# Fitting a nanobody to an oily helix

An exposed hydrophobic patch poses an awkward chemical problem. Oily side chains offer plenty to bury but little sense of direction, so a binder has to match their shape while accommodating the polar groups around them. The patch here belongs to a bacterial polymerase nucleotidyl transferase domain-containing protein, and the binder is a nanobody.

Target sequence: MSKKEIEKILRRNKAILKKYKVSKVGIFGSFATGKTKKKSDVDLLVEFEDVIDLFDFVHLTDEIQKVLKVKVDLSTPDAIKPYIKPMILREVEWIEGL

Starting nanobody: QVQLVESGGGLVQAGGSLTLSCVASGRTDSIKVMGWFRQAPGKEREFVAAILWSVGITNYADSVKGRFTISRDDAKNTVYLQMNSLKPEETAVYYCAAGRDVRYFRLPSGVDYWGQGTQVTVSS

Computed backbone of the complex, before any changes:
Amino acid sequence: MSKKEIEKILRRNKAILKKYKVSKVGIFGSFATGKTKKKSDVDLLVEFEDVIDLFDFVHLTDEIQKVLKVKVDLSTPDAIKPYIKPMILREVEWIEGL
Amino acid sequence: QVQLVESGGGLVQAGGSLTLSCVASGRTDSIKVMGWFRQAPGKEREFVAAILWSVGITNYADSVKGRFTISRDDAKNTVYLQMNSLKPEETAVYYCAAGRDVRYFRLPSGVDYWGQGTQVTVSS
């Protein structure tokens, strides 16, 4: 699965993102750099319109994994350790037209 | 196996504050959620707060929202519960809890590992 395919699937499934009030989604890690291996997890950075509940975050992760059919690692900017955050934010490719 | 060790319990006056700590040790790499339950005399063990280990997102029982704060320290495998504006009805044994599956963590049956508990007593 390629970065373009991930973007296409997420655009097709905007309803999931809207349900959980996701304001931005970005791809980072191996899929953003093109250094994917077989069975690579998809690293996604998400931002929310409001504070999200723990159980909704888990449900969001599950729903995204169902549509992408690969393991998904969802993170937020606040969860990224400060020392690597600038690197990830430079690397991340935000998906336009959510 | 995972061991959970609570500390920070004690006697506090109504309106006071207390911080509980829970250190996790052993095979902690499978833990996805940690949190706190409490059990008052003659009552069932009830959910208080949880934190998702990977991203630090939280959930609270309605009765404690705005007064209690759960947090974590990844480096120390430690979870904290800051309890402010404590009420006498919050007198209970507080248990640290950990789970490998988040879905049913609000229920005692959804918890995989329990601490021994720490007594919190709120005097009027």

Every structure here is computed, and every binding outcome is inferred from those structures without measurement. Residues are numbered sequentially along each chain, not by an antibody scheme.

The site centers on the target's helical Leu54, Phe55, Phe57 and Val58, flanked by Ile52 and Asp53 in a loop and by helical Asp62 and Ala79. The nanobody meets it with its CDR2 and CDR3 loops. Each trial swaps nanobody residues in the incumbent, the best design so far, and only an improvement is carried forward.

## Trial 1: Position 57

Swapping Ile57 to Val lowers predicted affinity. This CDR2 isoleucine rests against the target's Ile52, Leu54 and Phe57, while the variant has no reliable pose. Valine is one carbon shorter and may not reach far enough into that hydrophobic cluster.

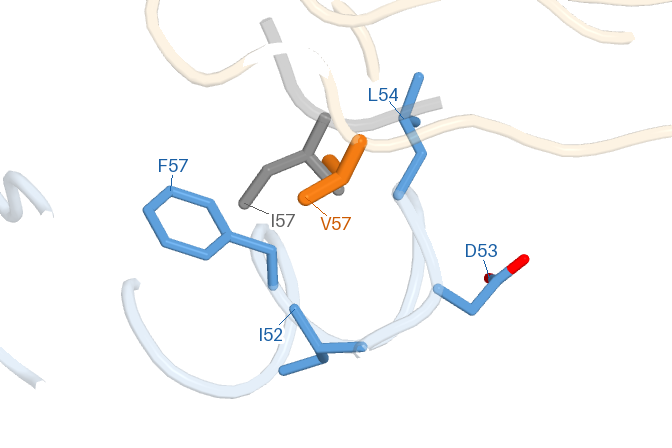
Ile57 to Val beside the target's Ile52, Asp53, Leu54 and Phe57, with the old side chain gray, the new one orange and target residues blue. These views use one predicted model apiece and draw its polar contacts as dashes; only those that persist from model to model count as bonds in the text.

## Trial 2: Positions 58 and 106

With Thr58 to Met and Arg106 to Tyr, the modelled interaction gets much weaker. In the incumbent, Thr58 in CDR2 forms a backbone-to-backbone hydrogen bond with the target's Leu54, and Arg106 in CDR3 lies against the target's Phe55. The variant cannot be placed with confidence, and either swap could be responsible.

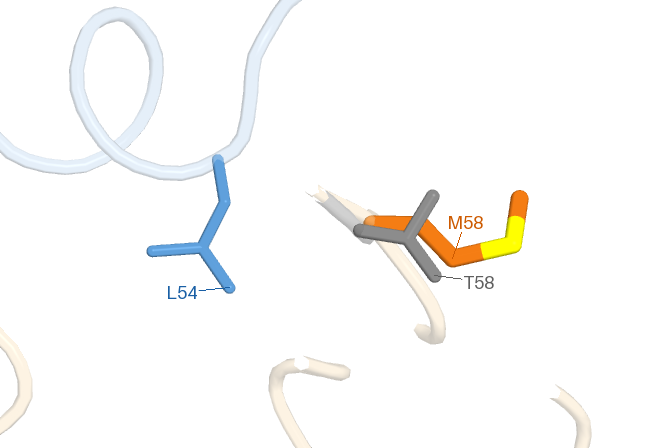
Thr58 to Met with the target's Leu54.

## Trial 3: Positions 51 and 58

Ile51 to Met and Thr58 to Phe together decrease predicted affinity. Ile51 in CDR2 only grazes the target's Leu54, and position 58 bonds through its backbone. The new side chains might disturb the loop's shape, but without a dependable pose the cause stays open.

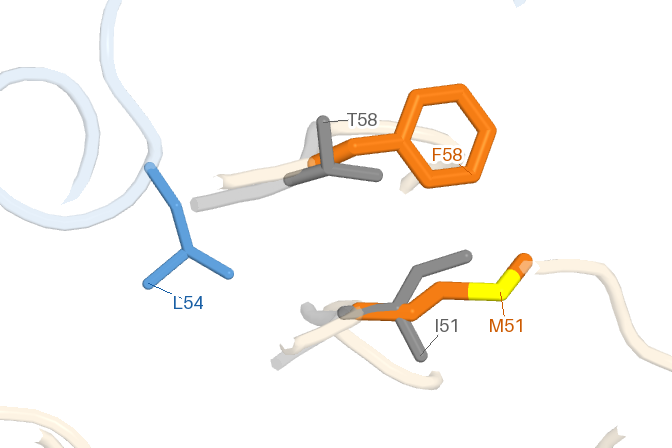
Thr58 to Phe and Ile51 to Met with the target's Leu54.

## Trial 4: Positions 103 and 106

Arg103 to Met plus Arg106 to Asp is predicted to destabilize the complex severely. Arg103 in CDR3 brushes the target's Phe55 and Asp62, and Arg106 covers the same phenylalanine. No convincing pose emerges. Losing positive charge and adding negative charge near the target's aspartates is a plausible liability.

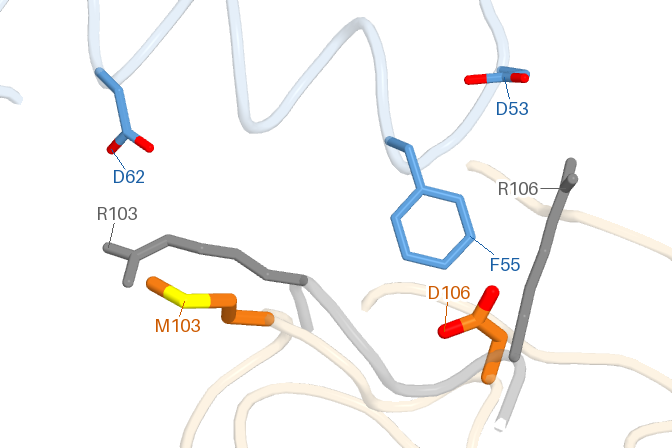
Arg106 to Asp and Arg103 to Met with the target's Asp53, Phe55 and Asp62.

## Trial 5: Positions 57 and 102

Predicted affinity is far lower with Ile57 to Leu and Val102 to Tyr. Ile57 meets the target's Ile52, Leu54 and Phe57, while Val102 in CDR3 nestles against the target's Leu54, Phe55 and Val58. The variant's placement is uncertain. Tyrosine is the bigger change and could crowd the helix, though this pair alone cannot show that.

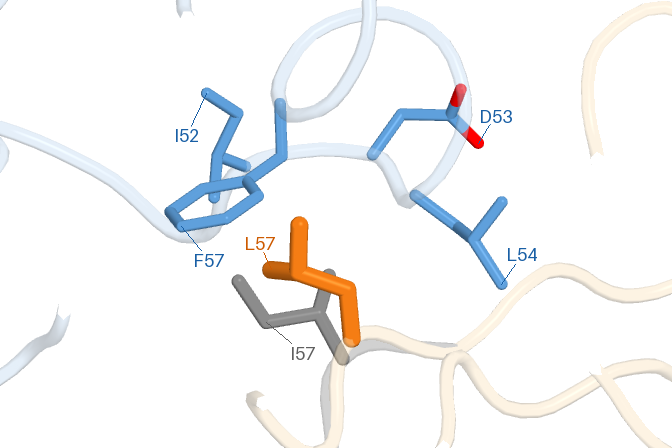
Ile57 to Leu, overlaid on the earlier design's pose, with the target's Ile52, Asp53, Leu54 and Phe57.

## Trial 6: Positions 54, 59 and 106

Combining Ser54 to Arg, Asn59 to Arg and Arg106 to Ser weakens the modelled interaction. In CDR2, Ser54 skims the target's Ala79, and Asn59 hydrogen-bonds to the target's Asp53 while joining Arg106 against its Phe55. The variant finds no trustworthy pose. Arginine could pair with aspartate in principle, but may be too long to replace the compact asparagine.

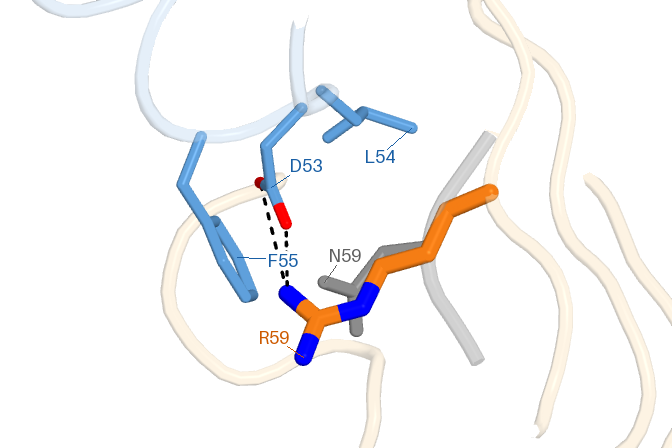
Asn59 to Arg with the target's Asp53, Leu54 and Phe55.

## Trial 7: Position 57

Ile57 to Leu on its own increases predicted affinity, and the variant becomes the incumbent. Leucine touches the same target residues: Ile52, Leu54 and Phe57. It branches farther from the backbone than isoleucine or valine, which probably suits the cluster's shape. This also points to Val102 to Tyr as the damaging swap in trial 5.

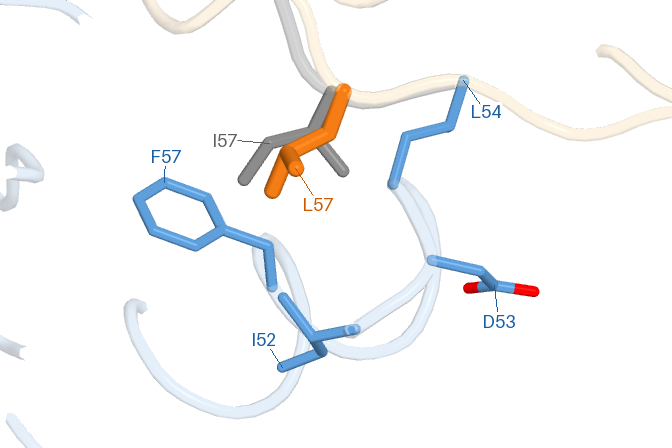
Ile57 to Leu with the target's Ile52, Asp53, Leu54 and Phe57.

## Trial 8: Positions 51 and 55

Ile51 to Thr with Val55 to Glu makes predicted affinity fall sharply. Position 51 still just reaches the target's Leu54. In CDR2, Val55 sits against the target's Phe57 and Ala79; glutamate keeps Phe57, loses Ala79 and hydrogen-bonds to the target's Thr76. That bond may not repay the cost of putting a charge on an oily surface, though Thr51 could also contribute.

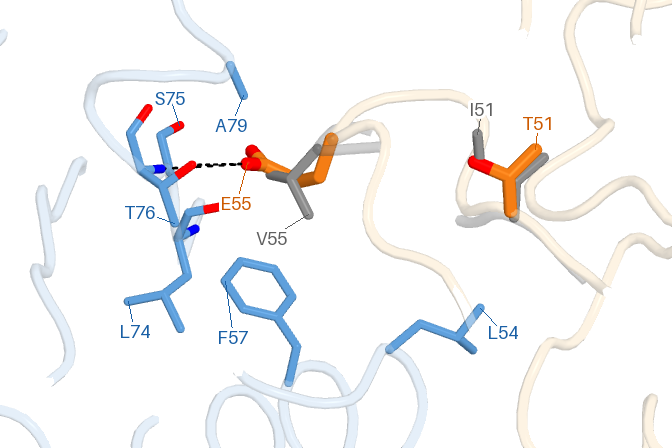
Val55 to Glu and Ile51 to Thr with the target's Leu54, Phe57, Leu74, Ser75, Thr76 and Ala79.

## Trial 9: Positions 33 and 58

Val33 to Ile and Thr58 to Met are together predicted to stabilize the complex, and both enter the incumbent. Val33 in CDR1 has no lasting target contact, but the longer isoleucine reaches the target's Leu54. Met58 keeps the backbone bond to that leucine, and the nanobody's Asn59 gains packing against the target's Asp53. Credit cannot be divided, but methionine's acceptance here casts suspicion on Tyr106 in trial 2.

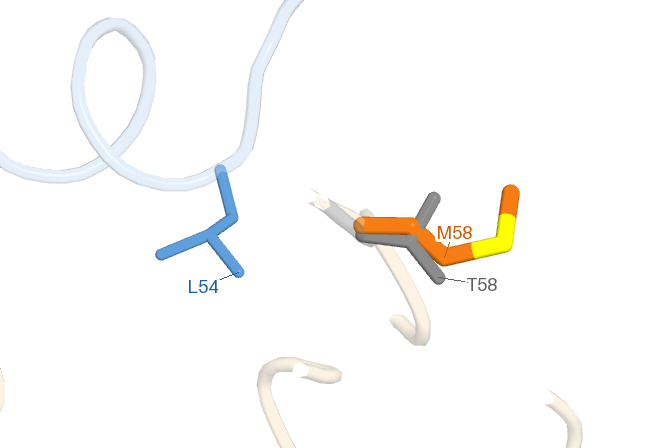
Thr58 to Met with the target's Leu54.

## Trial 10: Positions 51, 52 and 54

The modelled interaction gets far weaker after Ile51 to Leu, Leu52 to Pro and Ser54 to Asn. Ile51 and Ser54 are marginal contacts, whereas Leu52 in CDR2 presses on the target's Leu54, Phe57 and Val58. No reliable pose remains. Proline is the likeliest culprit, since it shortens a central side chain and constrains the backbone.

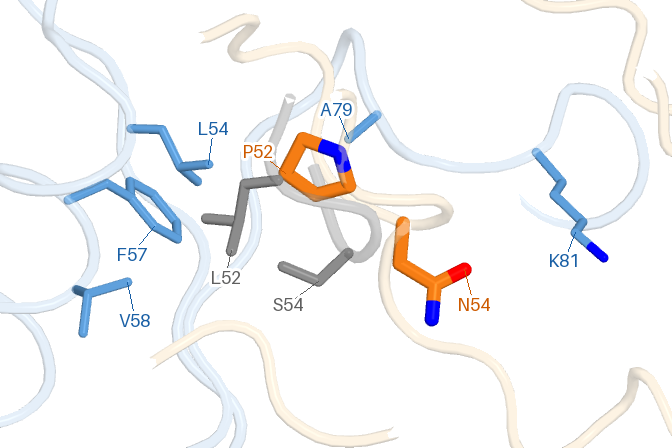
Leu52 to Pro and Ser54 to Asn with the target's Leu54, Phe57, Val58, Ala79 and Lys81.

## Trial 11: Positions 32, 104 and 106

With Lys32 to Asn, Tyr104 to Asp and Arg106 to Lys, predicted affinity is higher, and all three carry forward. Positions 32 in CDR1 and 104 in CDR3 make no consistent target contact before or after. Lysine lies against the target's Phe55 as arginine did, keeping a long, positively charged side chain there. The contacts do not explain the gain.

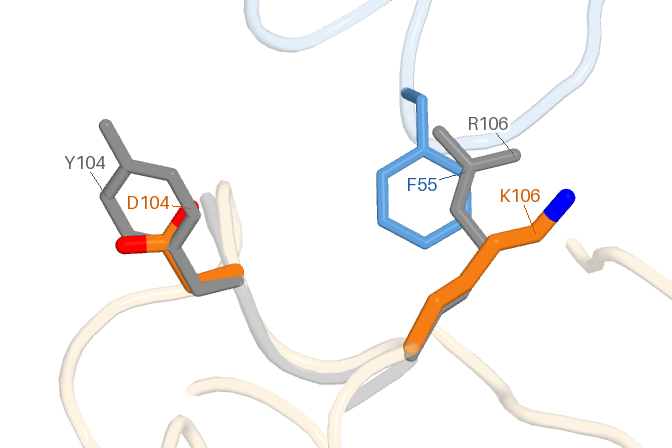
Arg106 to Lys and Tyr104 to Asp with the target's Phe55.

## Trial 12: Positions 33 and 51

Predicted affinity decreases with Ile33 to Val and Ile51 to Leu. Valine gives up the contact with the target's Leu54, while position 51 grazes that residue as before. This fits the idea that isoleucine's extra carbon helps at 33, although the second swap prevents a clean test.

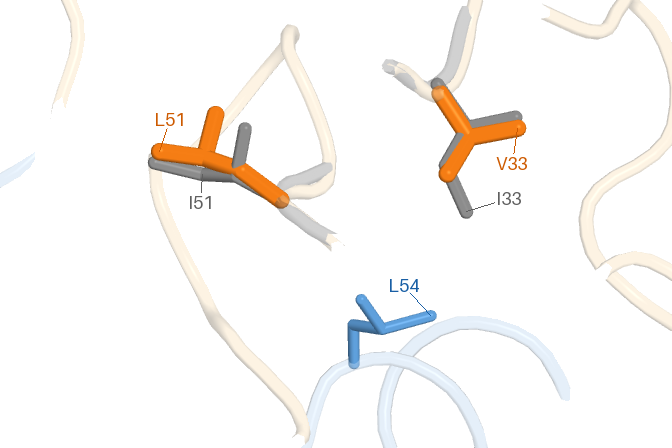
Ile33 to Val and Ile51 to Leu with the target's Leu54.

## Trial 13: Positions 33, 52 and 59

Ile33 to Met, Leu52 to Val and Asn59 to Ile are predicted to destabilize the complex greatly. All three original residues touch the target's Leu54, and the variant has no secure placement. Valine shortens the reach at 52, and isoleucine's side chain cannot hydrogen-bond to the target's Asp53, so several losses may add up.

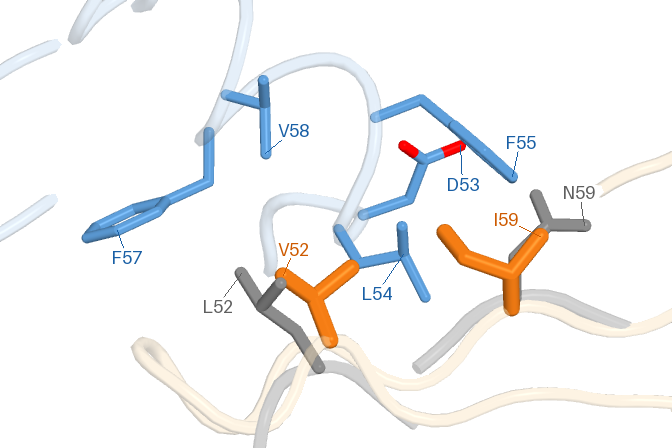
Asn59 to Ile and Leu52 to Val, overlaid on the earlier design's pose, with the target's Asp53, Leu54, Phe55, Phe57 and Val58.

## Trial 14: Positions 52, 55 and 106

Leu52 to Met, Val55 to Thr and Lys106 to Ala leave predicted affinity much lower. Met52 still meets the target's Leu54, Phe57 and Val58, and Ala106 still meets the target's Phe55. Thr55 holds the target's Phe57 but loses its Ala79. A hydroxyl at 55 and a tiny side chain at 106 may bury less oily surface despite having similar neighbors.

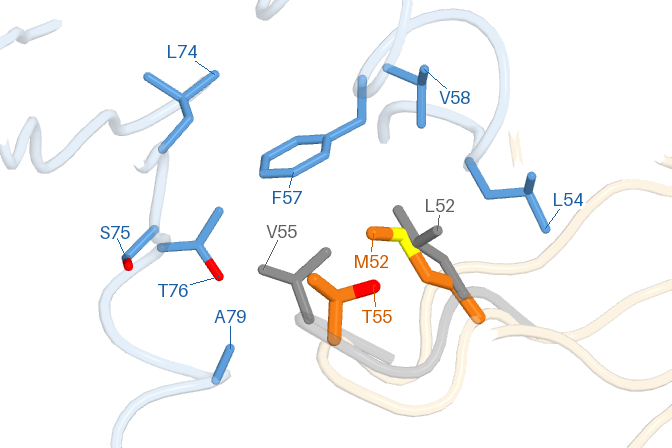
Leu52 to Met and Val55 to Thr with the target's Leu54, Phe57, Val58, Leu74, Ser75, Thr76 and Ala79.

## Trial 15: Positions 57 and 106

Swapping Leu57 to Ser and Lys106 to Tyr greatly weakens the modelled interaction. The pose is no longer dependable. Small, polar serine is unlikely to replace leucine against the target's Ile52, Leu54 and Phe57. Tyrosine at 106, beside the target's Phe55, again accompanies a large loss, though it is not tested alone.

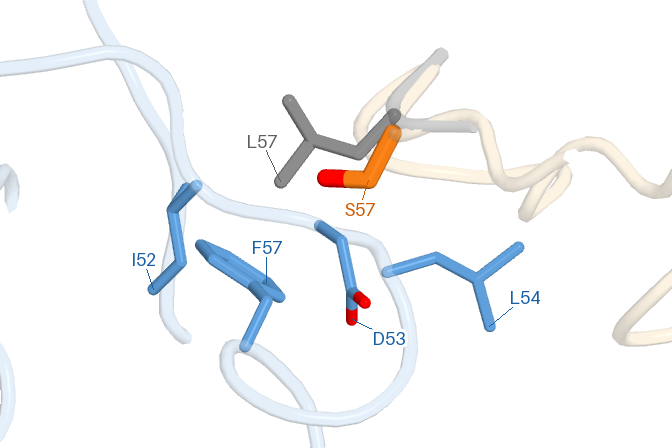
Leu57 to Ser, overlaid on the earlier design's pose, with the target's Ile52, Asp53, Leu54 and Phe57.

## Trial 16: Position 55

Val55 to Met decreases predicted affinity steeply. Methionine keeps the target's Phe57 and Ala79 and extends to its Ser75 and Thr76, but the nanobody's Leu52 loses contact with the target's Leu54. The longer side chain seems to trade central packing for peripheral contacts. Alongside the glutamate and threonine variants, this suggests that 55 needs to be both compact and nonpolar.

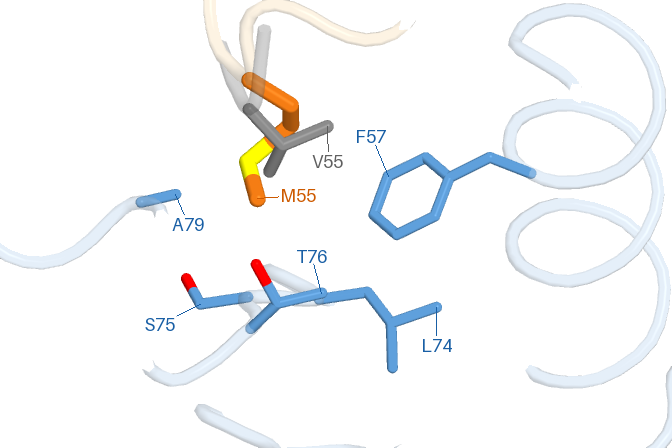
Val55 to Met with the target's Phe57, Leu74, Ser75, Thr76 and Ala79.

## Trial 17: Positions 57 and 103

Under Leu57 to Arg and Arg103 to Ser, predicted affinity drops a long way. By now the incumbent's Arg103 lies against the target's Val58 and forms a salt bridge with its Asp62. Serine cannot supply that charge, and arginine at 57 brings one to a hydrophobic cluster. Both are plausible costs, but the uncertain pose leaves them unconfirmed.

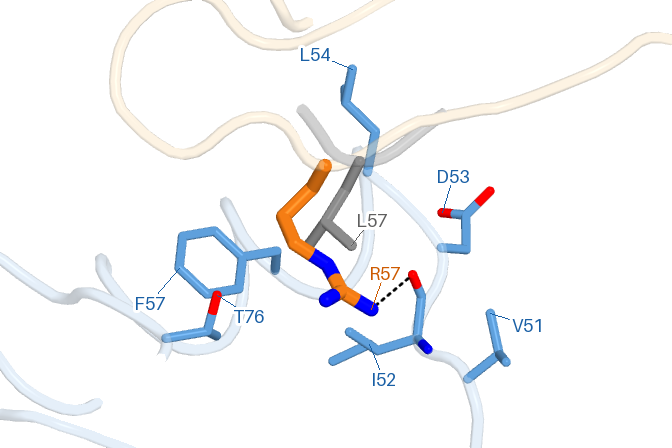
Leu57 to Arg with the target's Val51, Ile52, Asp53, Leu54, Phe57 and Thr76.

## Trial 18: Positions 33 and 103

Ile33 to Leu with Arg103 to Asn gives a weaker modelled interaction. Leu33 only skims the target's Leu54. Asn103 loses the target's Val58 and the salt bridge to its Asp62, making just a glancing contact with its His59. Either loss could account for the decline.

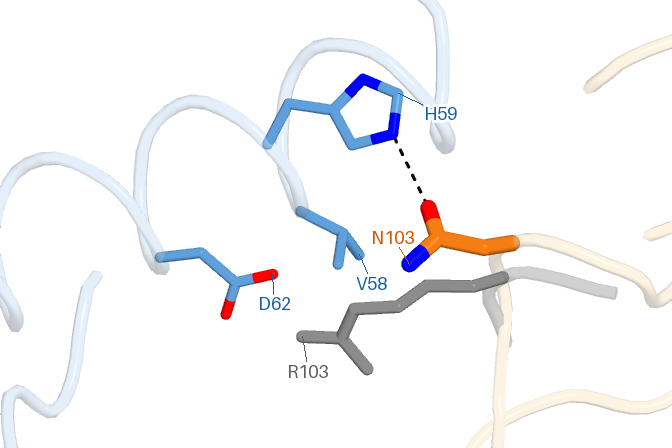
Arg103 to Asn with the target's Val58, His59 and Asp62.

## The resulting design

The best design is the incumbent from trial 11, carrying Lys32 to Asn, Val33 to Ile, Ile57 to Leu, Thr58 to Met, Tyr104 to Asp and Arg106 to Lys. Its predicted affinity is far higher than the starting nanobody's, with moderate confidence in the modelled interface.

Final nanobody: QVQLVESGGGLVQAGGSLTLSCVASGRTDSINIMGWFRQAPGKEREFVAAILWSVGLMNYADSVKGRFTISRDDAKNTVYLQMNSLKPEETAVYYCAAGRDVRDFKLPSGVDYWGQGTQVTVSS

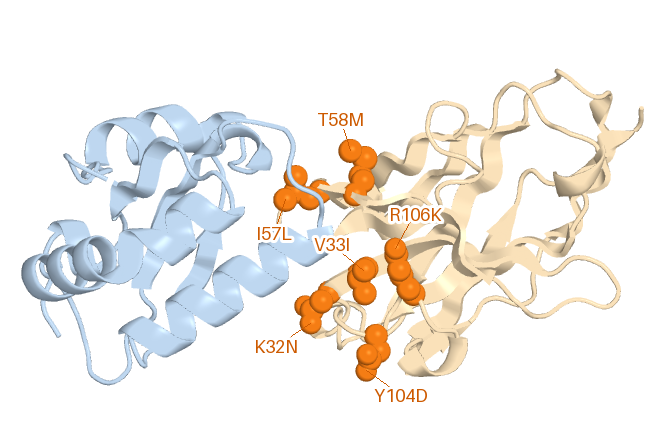
The final complex, with the target pale blue, the nanobody pale orange and side chains that differ from the start as orange spheres.

## What this target wants

The predictions favor closely fitted aliphatic side chains around the target's Leu54, Phe55, Phe57 and Val58. On the nanobody, that means leucine at 52 and 57, compact valine at 55 and 102, and probably isoleucine at 33. Single swaps directly support the choices at 55 and 57; the others rest on combinations.

Around that core, the models favor a backbone hydrogen bond from 58 to the target's Leu54, asparagine at 59 for the target's Asp53, arginine at 103 for the target's Asp62, and a long, positive side chain at 106 over the target's Phe55.

They argue against polar or charged residues at 55 and 57, shorter side chains at 52 and 57, extra bulk at 55 and 102, and giving up the positive charge at 103 or 106. On this patch, fit appears to matter more than touching additional residues.